Engineer: The target is a DUF2958 domain-containing protein, or possibly one domain of it: MIEIQRERRGYDFVPTEATEWAKLYSTENVKAGEKLLVAHYFIGGMDWYVAEIDVEASLAFGYAMLRQGGDEWGYFSLDELEKIAVHPIAVVERDLYWTPKPAREVLPPEAWDWGE

The starting binder is a nanobody, numbered sequentially along its chain: QVQLVESGGGLVQAGDSLTLSCAASGRTSSINGMGWFRQHPGKEREFVASINWLFDYTYYADSVKGRFTISRDDVKNMVYLQMNSLKPEDTAVYYCAAATTLYDLITPEDYDYWGQGTQVTVSS

Modelled complex:
Amino acid sequence: MIEIQRERRGYDFVPTEATEWAKLYSTENVKAGEKLLVAHYFIGGMDWYVAEIDVEASLAFGYAMLRQGGDEWGYFSLDELEKIAVHPIAVVERDLYWTPKPAREVLPPEAWDWGE
Amino acid sequence: QVQLVESGGGLVQAGDSLTLSCAASGRTSSINGMGWFRQHPGKEREFVASINWLFDYTYYADSVKGRFTISRDDVKNMVYLQMNSLKPEDTAVYYCAAATTLYDLITPEDYDYWGQGTQVTVSS
Repeated sequence: MIEIQRERRGYDFVPTEATEWAKLYSTENVKAGEKLLVAHYFIGGMDWYVAEIDVEASLAFGYAMLRQGGDEWGYFSLDELEKIAVHPIAVVERDLYWTPKPAREVLPPEAWDWGE
Repeated sequence: QVQLVESGGGLVQAGDSLTLSCAASGRTSSINGMGWFRQHPGKEREFVASINWLFDYTYYADSVKGRFTISRDDVKNMVYLQMNSLKPEDTAVYYCAAATTLYDLITPEDYDYWGQGTQVTVSS
């Protein structure tokens, strides 16, 4: 991916470890609450949790929690997330201390039974 | 679709104040930010001010900081640019713009919808 906010972050928006994260569609048979969340992105009260990725396409599947509501599982572009900003004070950050964990340990109960 | 209509432009003398208004209509619930740009004759549009509606944050070009204030009335779907201590170099066509994205809001490419513009002329 081409990062336009790289200088403001000082780290890779998509880490090299992402090549080892679950591929898109590979957790279809895993219950939503049991899906492993491998990354967390955030800006000012909004959060994106990654369960699956296509690194070449910069496309993720996971759970989005948005400031205006509409928290849901879905697909989101990491290229688009990288561009989200509030000049000059904020960009979307990758949670650098995130450890992979099941969705039920982080997400609210309404997220655990999605797709059932 | 969002439609934007600017108003409040005109001819004033240096040191005067002027308020520009921008009325938004259509699918305004999709707007996440708005801004003002201006275009001097023969030049590219330049950034003046922006307001991020989601984070309630305003940002200004250095050339207008302390003189101009951007504000909004989300009940009326209006954005304003209060211009104080006007100078001849503020003479331009002023454009209102709206963004459906959450980008920095400091370049024209950050905005999806544009008004027709209103002329502001500041004489000495």

Analyst: Every structure and effect on binding here comes from a prediction model, so each is a plausible estimate and none is a measurement.

Engineer: What does Y103W do in the binder's CDR3?

Analyst: It ranks about level with the start, so Y103 stays. Tyrosine rests against K83 in a target helix, and tryptophan does the same. Either ring can lie along the hydrocarbon part of a lysine, and the larger one finds no new partner.

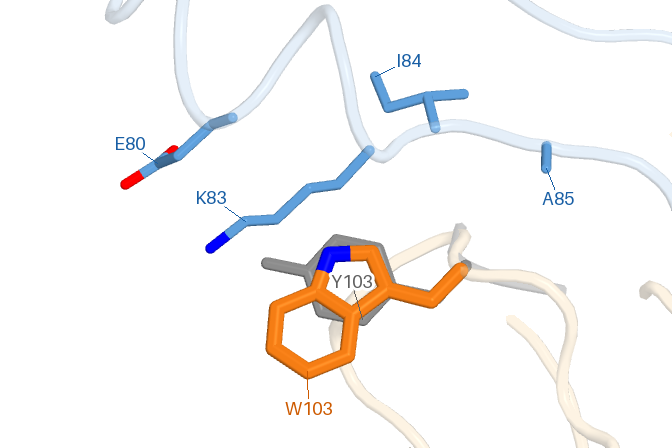
Y103W near target E80, K83, I84 and A85, with the old side chain gray, the new one orange and target residues blue. These views use one predicted model apiece and draw its polar contacts as dashes; the description keeps to bonds found in a majority of the models.

Engineer: And D104G, next door?

Analyst: That ranks lower and is dropped. The binder's D104 forms a salt bridge with target R8, hydrogen bonds to Q5 and the backbone of H87, and leans on H87 too. With glycine, the model cannot place the binder reliably. Losing the side chain and loosening the loop could both contribute.

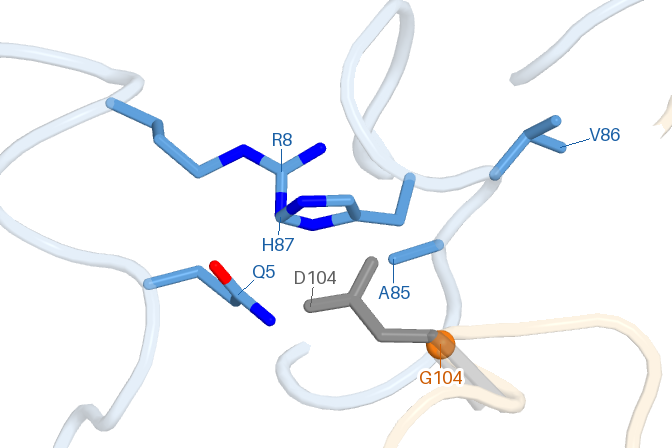
D104G laid onto the earlier pose, with target Q5, R8, A85, V86 and H87.

Engineer: How does L54A fare in CDR2?

Analyst: It is expected to hurt, and the binding position becomes uncertain. The binder's L54 lies against target M46, R67 and Q68, with a backbone hydrogen bond to R67. Alanine could still offer that bond, so the likelier loss is the side-chain bulk covering this patch. Leucine stays.

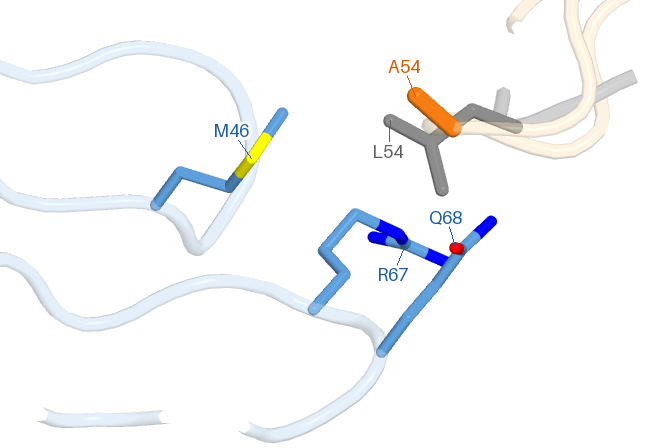
L54A beside target M46, R67 and Q68.

Engineer: What about N32L+L102V, in CDR1 and CDR3?

Analyst: The pair ranks lower and gives no dependable pose. The binder's N32 has no lasting contact with the target, whereas L102 sits against target I84 and forms a backbone-to-backbone hydrogen bond with A85. Valine is shorter and branches nearer the backbone, which might spoil that fit, but the effect of N32L cannot be separated out. Neither is kept.

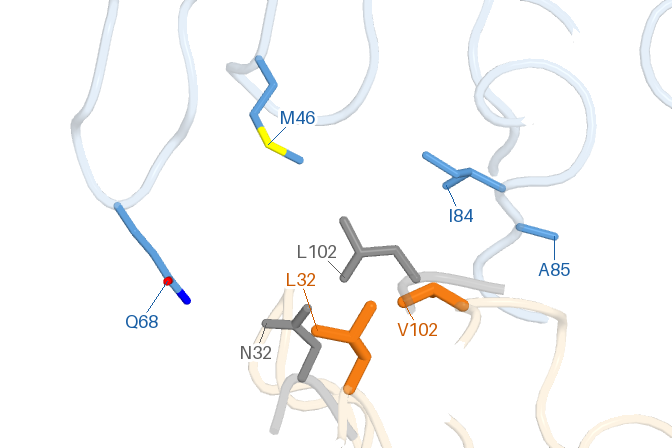
N32L+L102V with target M46, Q68, I84 and A85.

Engineer: Back in CDR2, what happens with L54R+F55W?

Analyst: This variant ranks higher and becomes the best design so far. Arginine keeps leucine's contact with target M46, but trades those with R67 and Q68 for a hydrogen bond to the backbone of L66. The binder's F55 touches target I43, G44, R67 and V86; tryptophan keeps I43 and V86, leaves R67, adds M46 and hydrogen bonds to the backbone of G44. The binder's L102 now reaches M46 too.

Both new side chains combine a sizeable nonpolar surface with a hydrogen-bond donor, which plausibly suits a greasy patch edged by exposed backbone. Since they arrive together, neither can claim the gain alone.

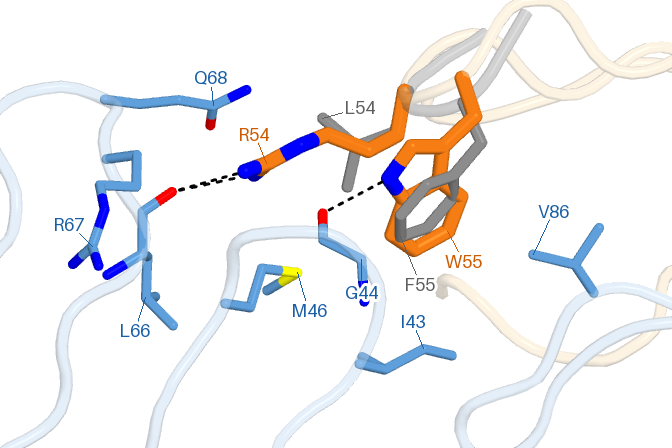
L54R+F55W among target I43, G44, M46, L66, R67, Q68 and V86.

Engineer: With those in place, how does Y103D compare?

Analyst: It ranks far lower, so tyrosine remains. The binder's ring rests on target K83, and with aspartate no clear pose emerges. An acid might seem a natural partner for lysine, but it gives up the ring's broad surface and brings negative charge near target E80.

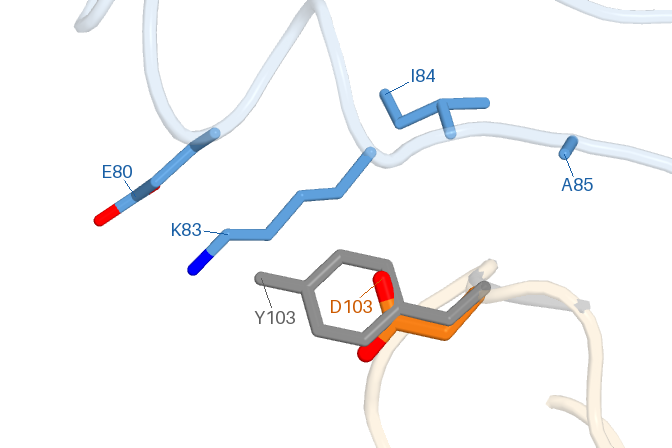
Y103D overlaid on the earlier pose, with target E80, K83, I84 and A85.

Engineer: What comes of W53Y in CDR2?

Analyst: It is expected to help, and it joins R54 and W55 in the best design so far. Neither tryptophan nor tyrosine at binder position 53 touches the target consistently, so the contacts don't explain the gain. An effect on the shape of the loop is possible, but that is a guess.

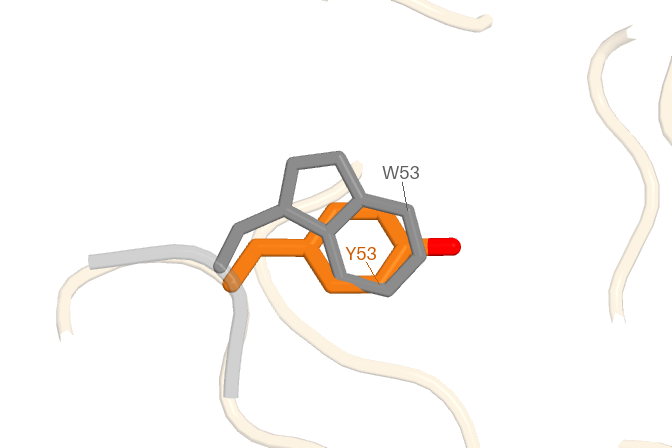
W53Y, with no target residue close enough to be drawn.

Engineer: How about Y59D+D104G, spanning CDR2 and CDR3?

Analyst: Together they rank much lower and are discarded. The binder's Y59 lies against target H87 and P88, while D104 has polar links to Q5, R8 and H87. Both changes remove side chains that meet H87, and the model no longer settles on a pose. D104G already hurts alone in the starting design, so the share due to Y59D is unclear.

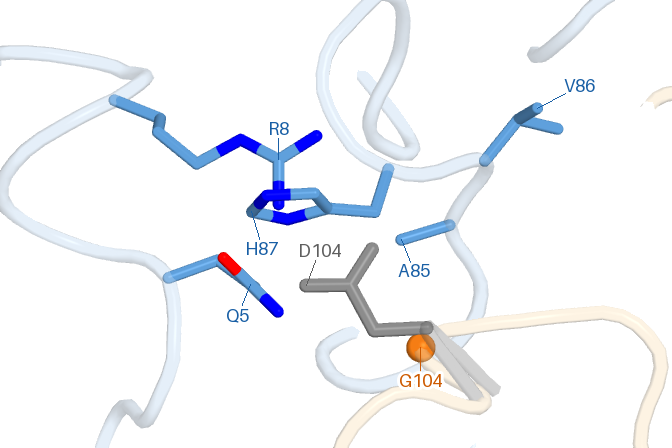
D104G placed on the earlier pose, beside target Q5, R8, A85, V86 and H87.

Engineer: Does T107I in CDR3 make a difference?

Analyst: The ranking hardly moves, and threonine stays. Binder position 107 makes no regular contact with the target as either residue, so the added hydrophobic surface apparently has nothing to meet.

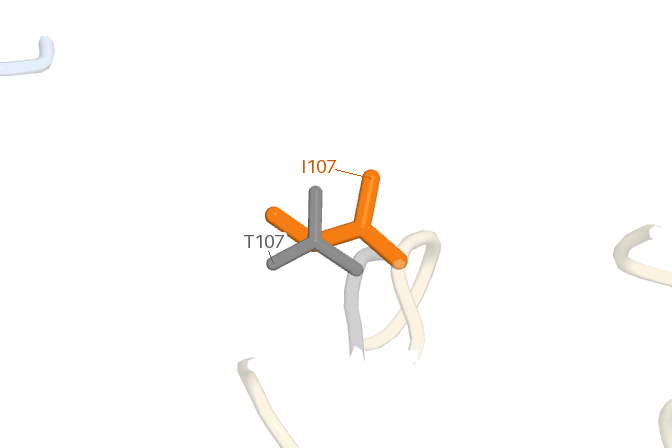
T107I, with no target residue within drawing range.

Engineer: What does Y103E give?

Analyst: A far lower rank, with no trustworthy pose. Glutamate reaches further than aspartate, yet it is no better a substitute for the binder's ring against target K83. With tryptophan tolerated and both acids rejected, the site seems to value a broad surface over an opposite charge. Y103 is retained.

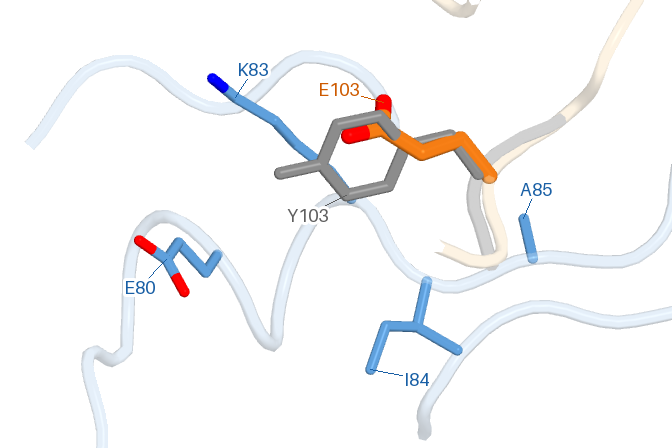
Y103E set on the earlier pose, with target E80, K83, I84 and A85.

Engineer: And L102G, just before it in the loop?

Analyst: That is expected to hurt badly, so leucine stays. The binder's L102 spans target M46 and I84 while its backbone bonds to A85. With glycine the placement is unresolved. It removes the hydrophobic contact and adds flexibility, probably making the backbone pairing harder to hold.

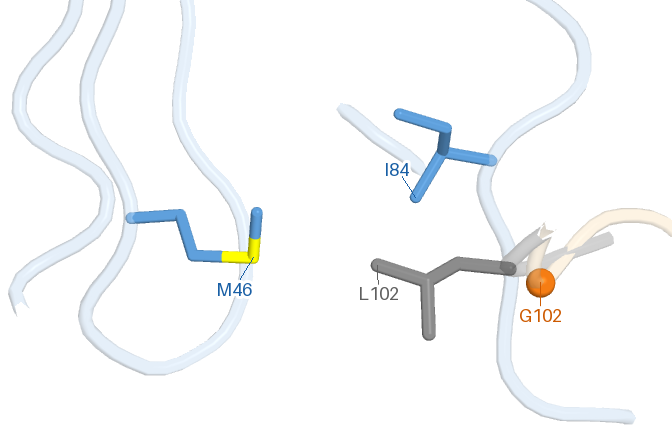
L102G superimposed on the earlier pose, with target M46 and I84.

Engineer: Where does Y57I+D104S land?

Analyst: Far below the best design so far, and neither change is carried on. The binder's Y57, in CDR2, covers target V86 and I89. Isoleucine is hydrophobic but lacks the ring's reach, and serine lacks the charge that D104 presents to target R8. The model finds no convincing arrangement, and either change or both could be responsible.

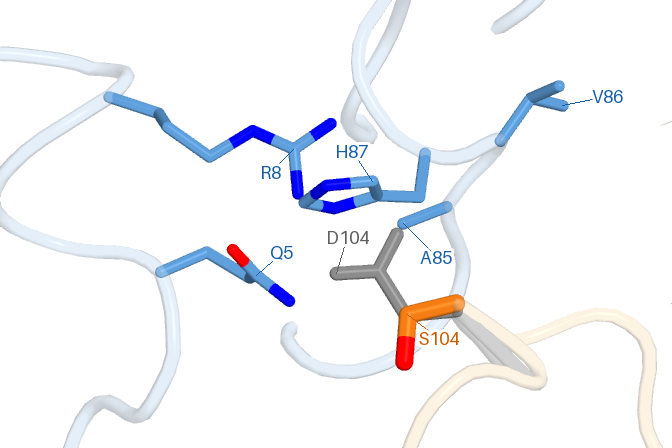
D104S laid onto the earlier pose, near target Q5, R8, A85, V86 and H87.

Engineer: What is the prediction for Y103P?

Analyst: It ranks much lower, and the binder's position is again in doubt. Proline removes the aromatic surface facing target K83. It also constrains the backbone right beside binder L102, which may disturb the hydrogen bond to target A85. Tyrosine remains.

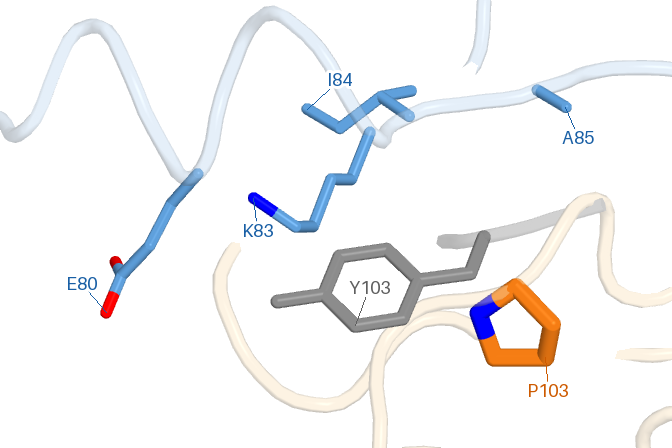
Y103P near target E80, K83, I84 and A85.

Engineer: Further along CDR3, what does D110Y do?

Analyst: It ranks far higher, making this the best design so far. The binder's D110 has no stable contact with the target, and tyrosine only grazes target I4 and K83. The neighbours shift as well: binder Y103 gains contact with target E80, while D104 loses its salt bridge to R8 and its hydrogen bonds to Q5 and the H87 backbone.

Such light new contacts don't fully explain so large a gain. Removing a negative charge or reseating the loop may matter, and the D104 salt bridge is evidently not required for a high rank.

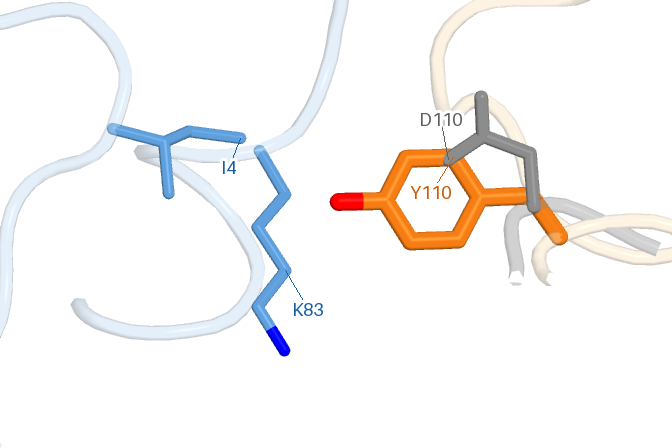
D110Y with target I4 and K83.

Engineer: On that design, how does I106T turn out?

Analyst: It is expected to hurt a great deal, so isoleucine stays. Both residues at this CDR3 position touch target H87, and binder D104 even gains contact with that histidine. The contacts alone therefore don't account for the drop. Threonine is smaller and more polar, so it may cover the histidine ring less well.

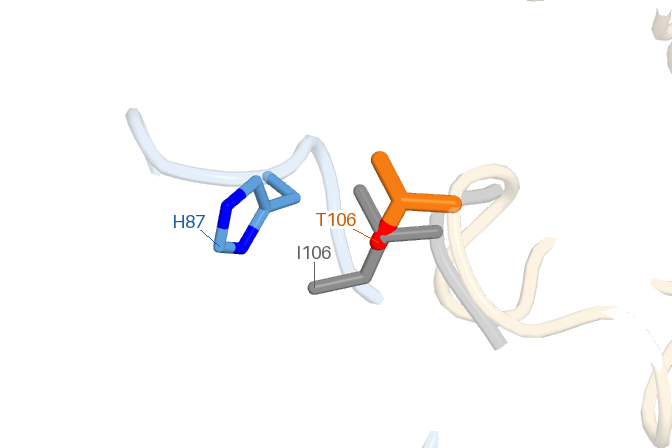
I106T against target H87.

Engineer: What about T107I now that Y110 is present?

Analyst: Again the rank is essentially unchanged, and T107 stays. The binder's position 107 still has no steady partner on the target. Binder D104 moves against target H87 and hydrogen bonds to it, but that brings no evident benefit.

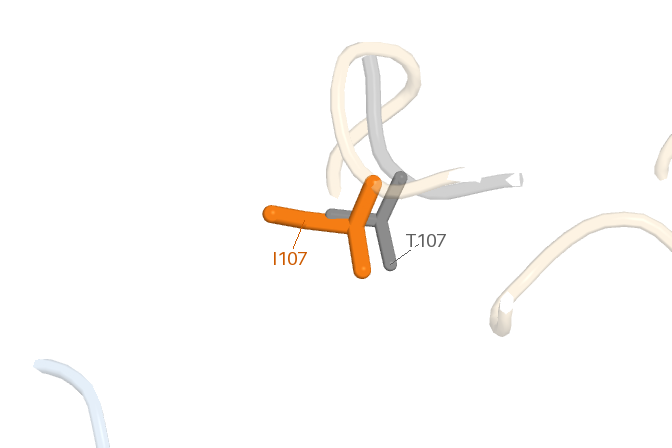
T107I, with no target residue near enough to show.

Engineer: How does D104F fare in this setting?

Analyst: It ranks far lower and is not kept. The binder's D104 now only brushes target K83, A85 and H87, yet phenylalanine leaves the model unsure of the pose. The ring may be too bulky for the space. Since glycine also hurts, as does serine in a paired change, aspartate may support the loop in a way its target contacts don't reveal.

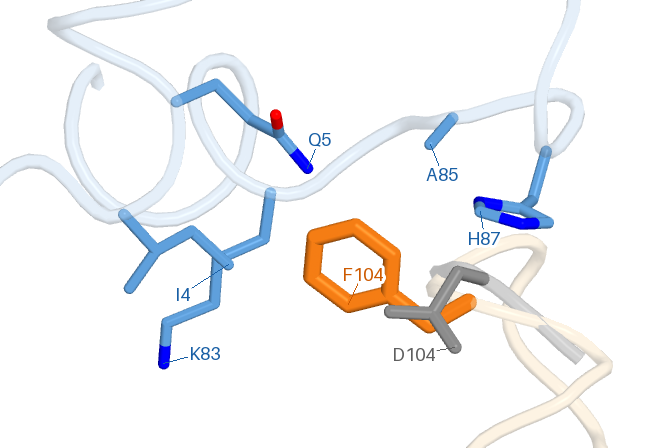
D104F overlaid on the earlier pose, with target I4, Q5, K83, A85 and H87.

Engineer: And R54I+W55F in CDR2?

Analyst: That ranks about the same, so R54 and W55 remain. In the best design so far, R54 touches target M46 and hydrogen bonds to Q68 and the L66 backbone. Isoleucine instead rests on target R67 and makes a backbone hydrogen bond with it. Phenylalanine gives up tryptophan's bond to target G44, but lies against I43, G44, M46, R67 and V86. The patch seems to accept either pair, so the hydrogen bonds from R54 and W55 look replaceable here.

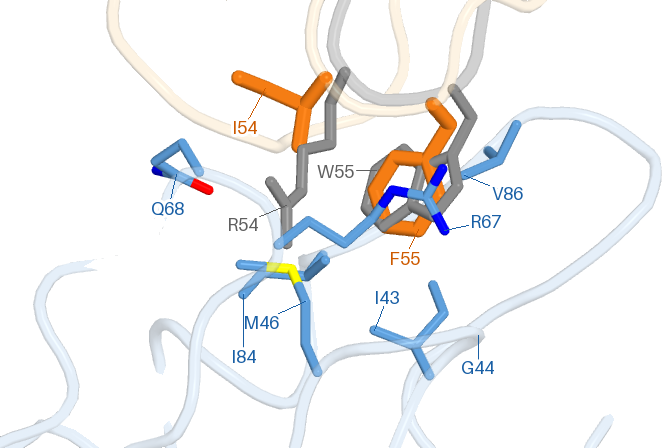
R54I+W55F among target I43, G44, M46, R67, Q68, I84 and V86.

Engineer: What happens with R54G+Y57H?

Analyst: The pair is expected to hurt severely, and no reliable pose is found. Glycine removes the binder side chain that meets target M46, L66 and Q68. Histidine offers a smaller, more polar ring where Y57 covers target V86, P88 and I89. The result echoes L54A, though it cannot be assigned to either change alone. Both are dropped.

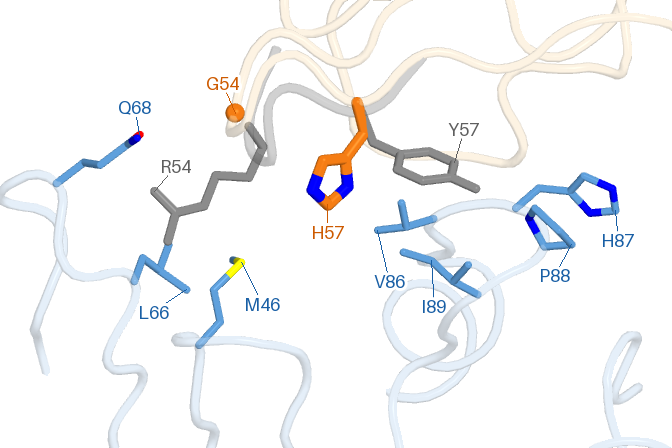
R54G+Y57H laid onto the earlier pose, with target M46, L66, Q68, V86, H87, P88 and I89.

Engineer: Which design comes out best overall?

Analyst: The one carrying W53Y+L54R+F55W+D110Y. It ranks far higher than the start, and its predicted interface is confident.

Its sequence is: QVQLVESGGGLVQAGDSLTLSCAASGRTSSINGMGWFRQHPGKEREFVASINYRWDYTYYADSVKGRFTISRDDVKNMVYLQMNSLKPEDTAVYYCAAATTLYDLITPEYYDYWGQGTQVTVSS

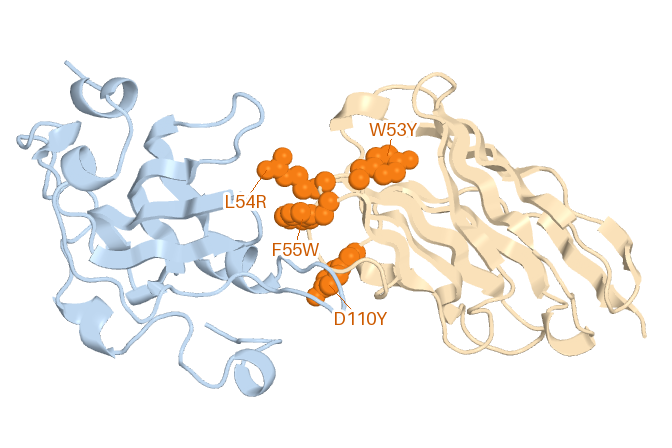
The final complex, with the target pale blue, the binder pale orange and the side chains that differ from the start as orange spheres.

Engineer: So what does this target want from a binder?

Analyst: The predictions favor broad, largely nonpolar coverage of target I43, M46 and the stretch from K83 to I89. In CDR2, that means a substantial side chain at 54 and an aromatic at 55, with arginine plus tryptophan or isoleucine plus phenylalanine serving about equally. Tyrosines at 57 and 59 cover target V86 through I89, though their replacements appear only in paired changes.

In CDR3, they favor leucine at 102, touching target M46 and I84 and backbone-bonded to A85, an aromatic at 103 against K83, and isoleucine at 106 against H87. Aspartate is preferred at 104 even without its salt bridge. Tyrosines at binder positions 53 and 110 are favored despite little or no direct contact, while 107 takes threonine or isoleucine alike.

The changes to avoid are very small residues at binder positions 54 and 102, acids or proline at 103, glycine or a bulky ring at 104, and a smaller, polar residue such as threonine at 106.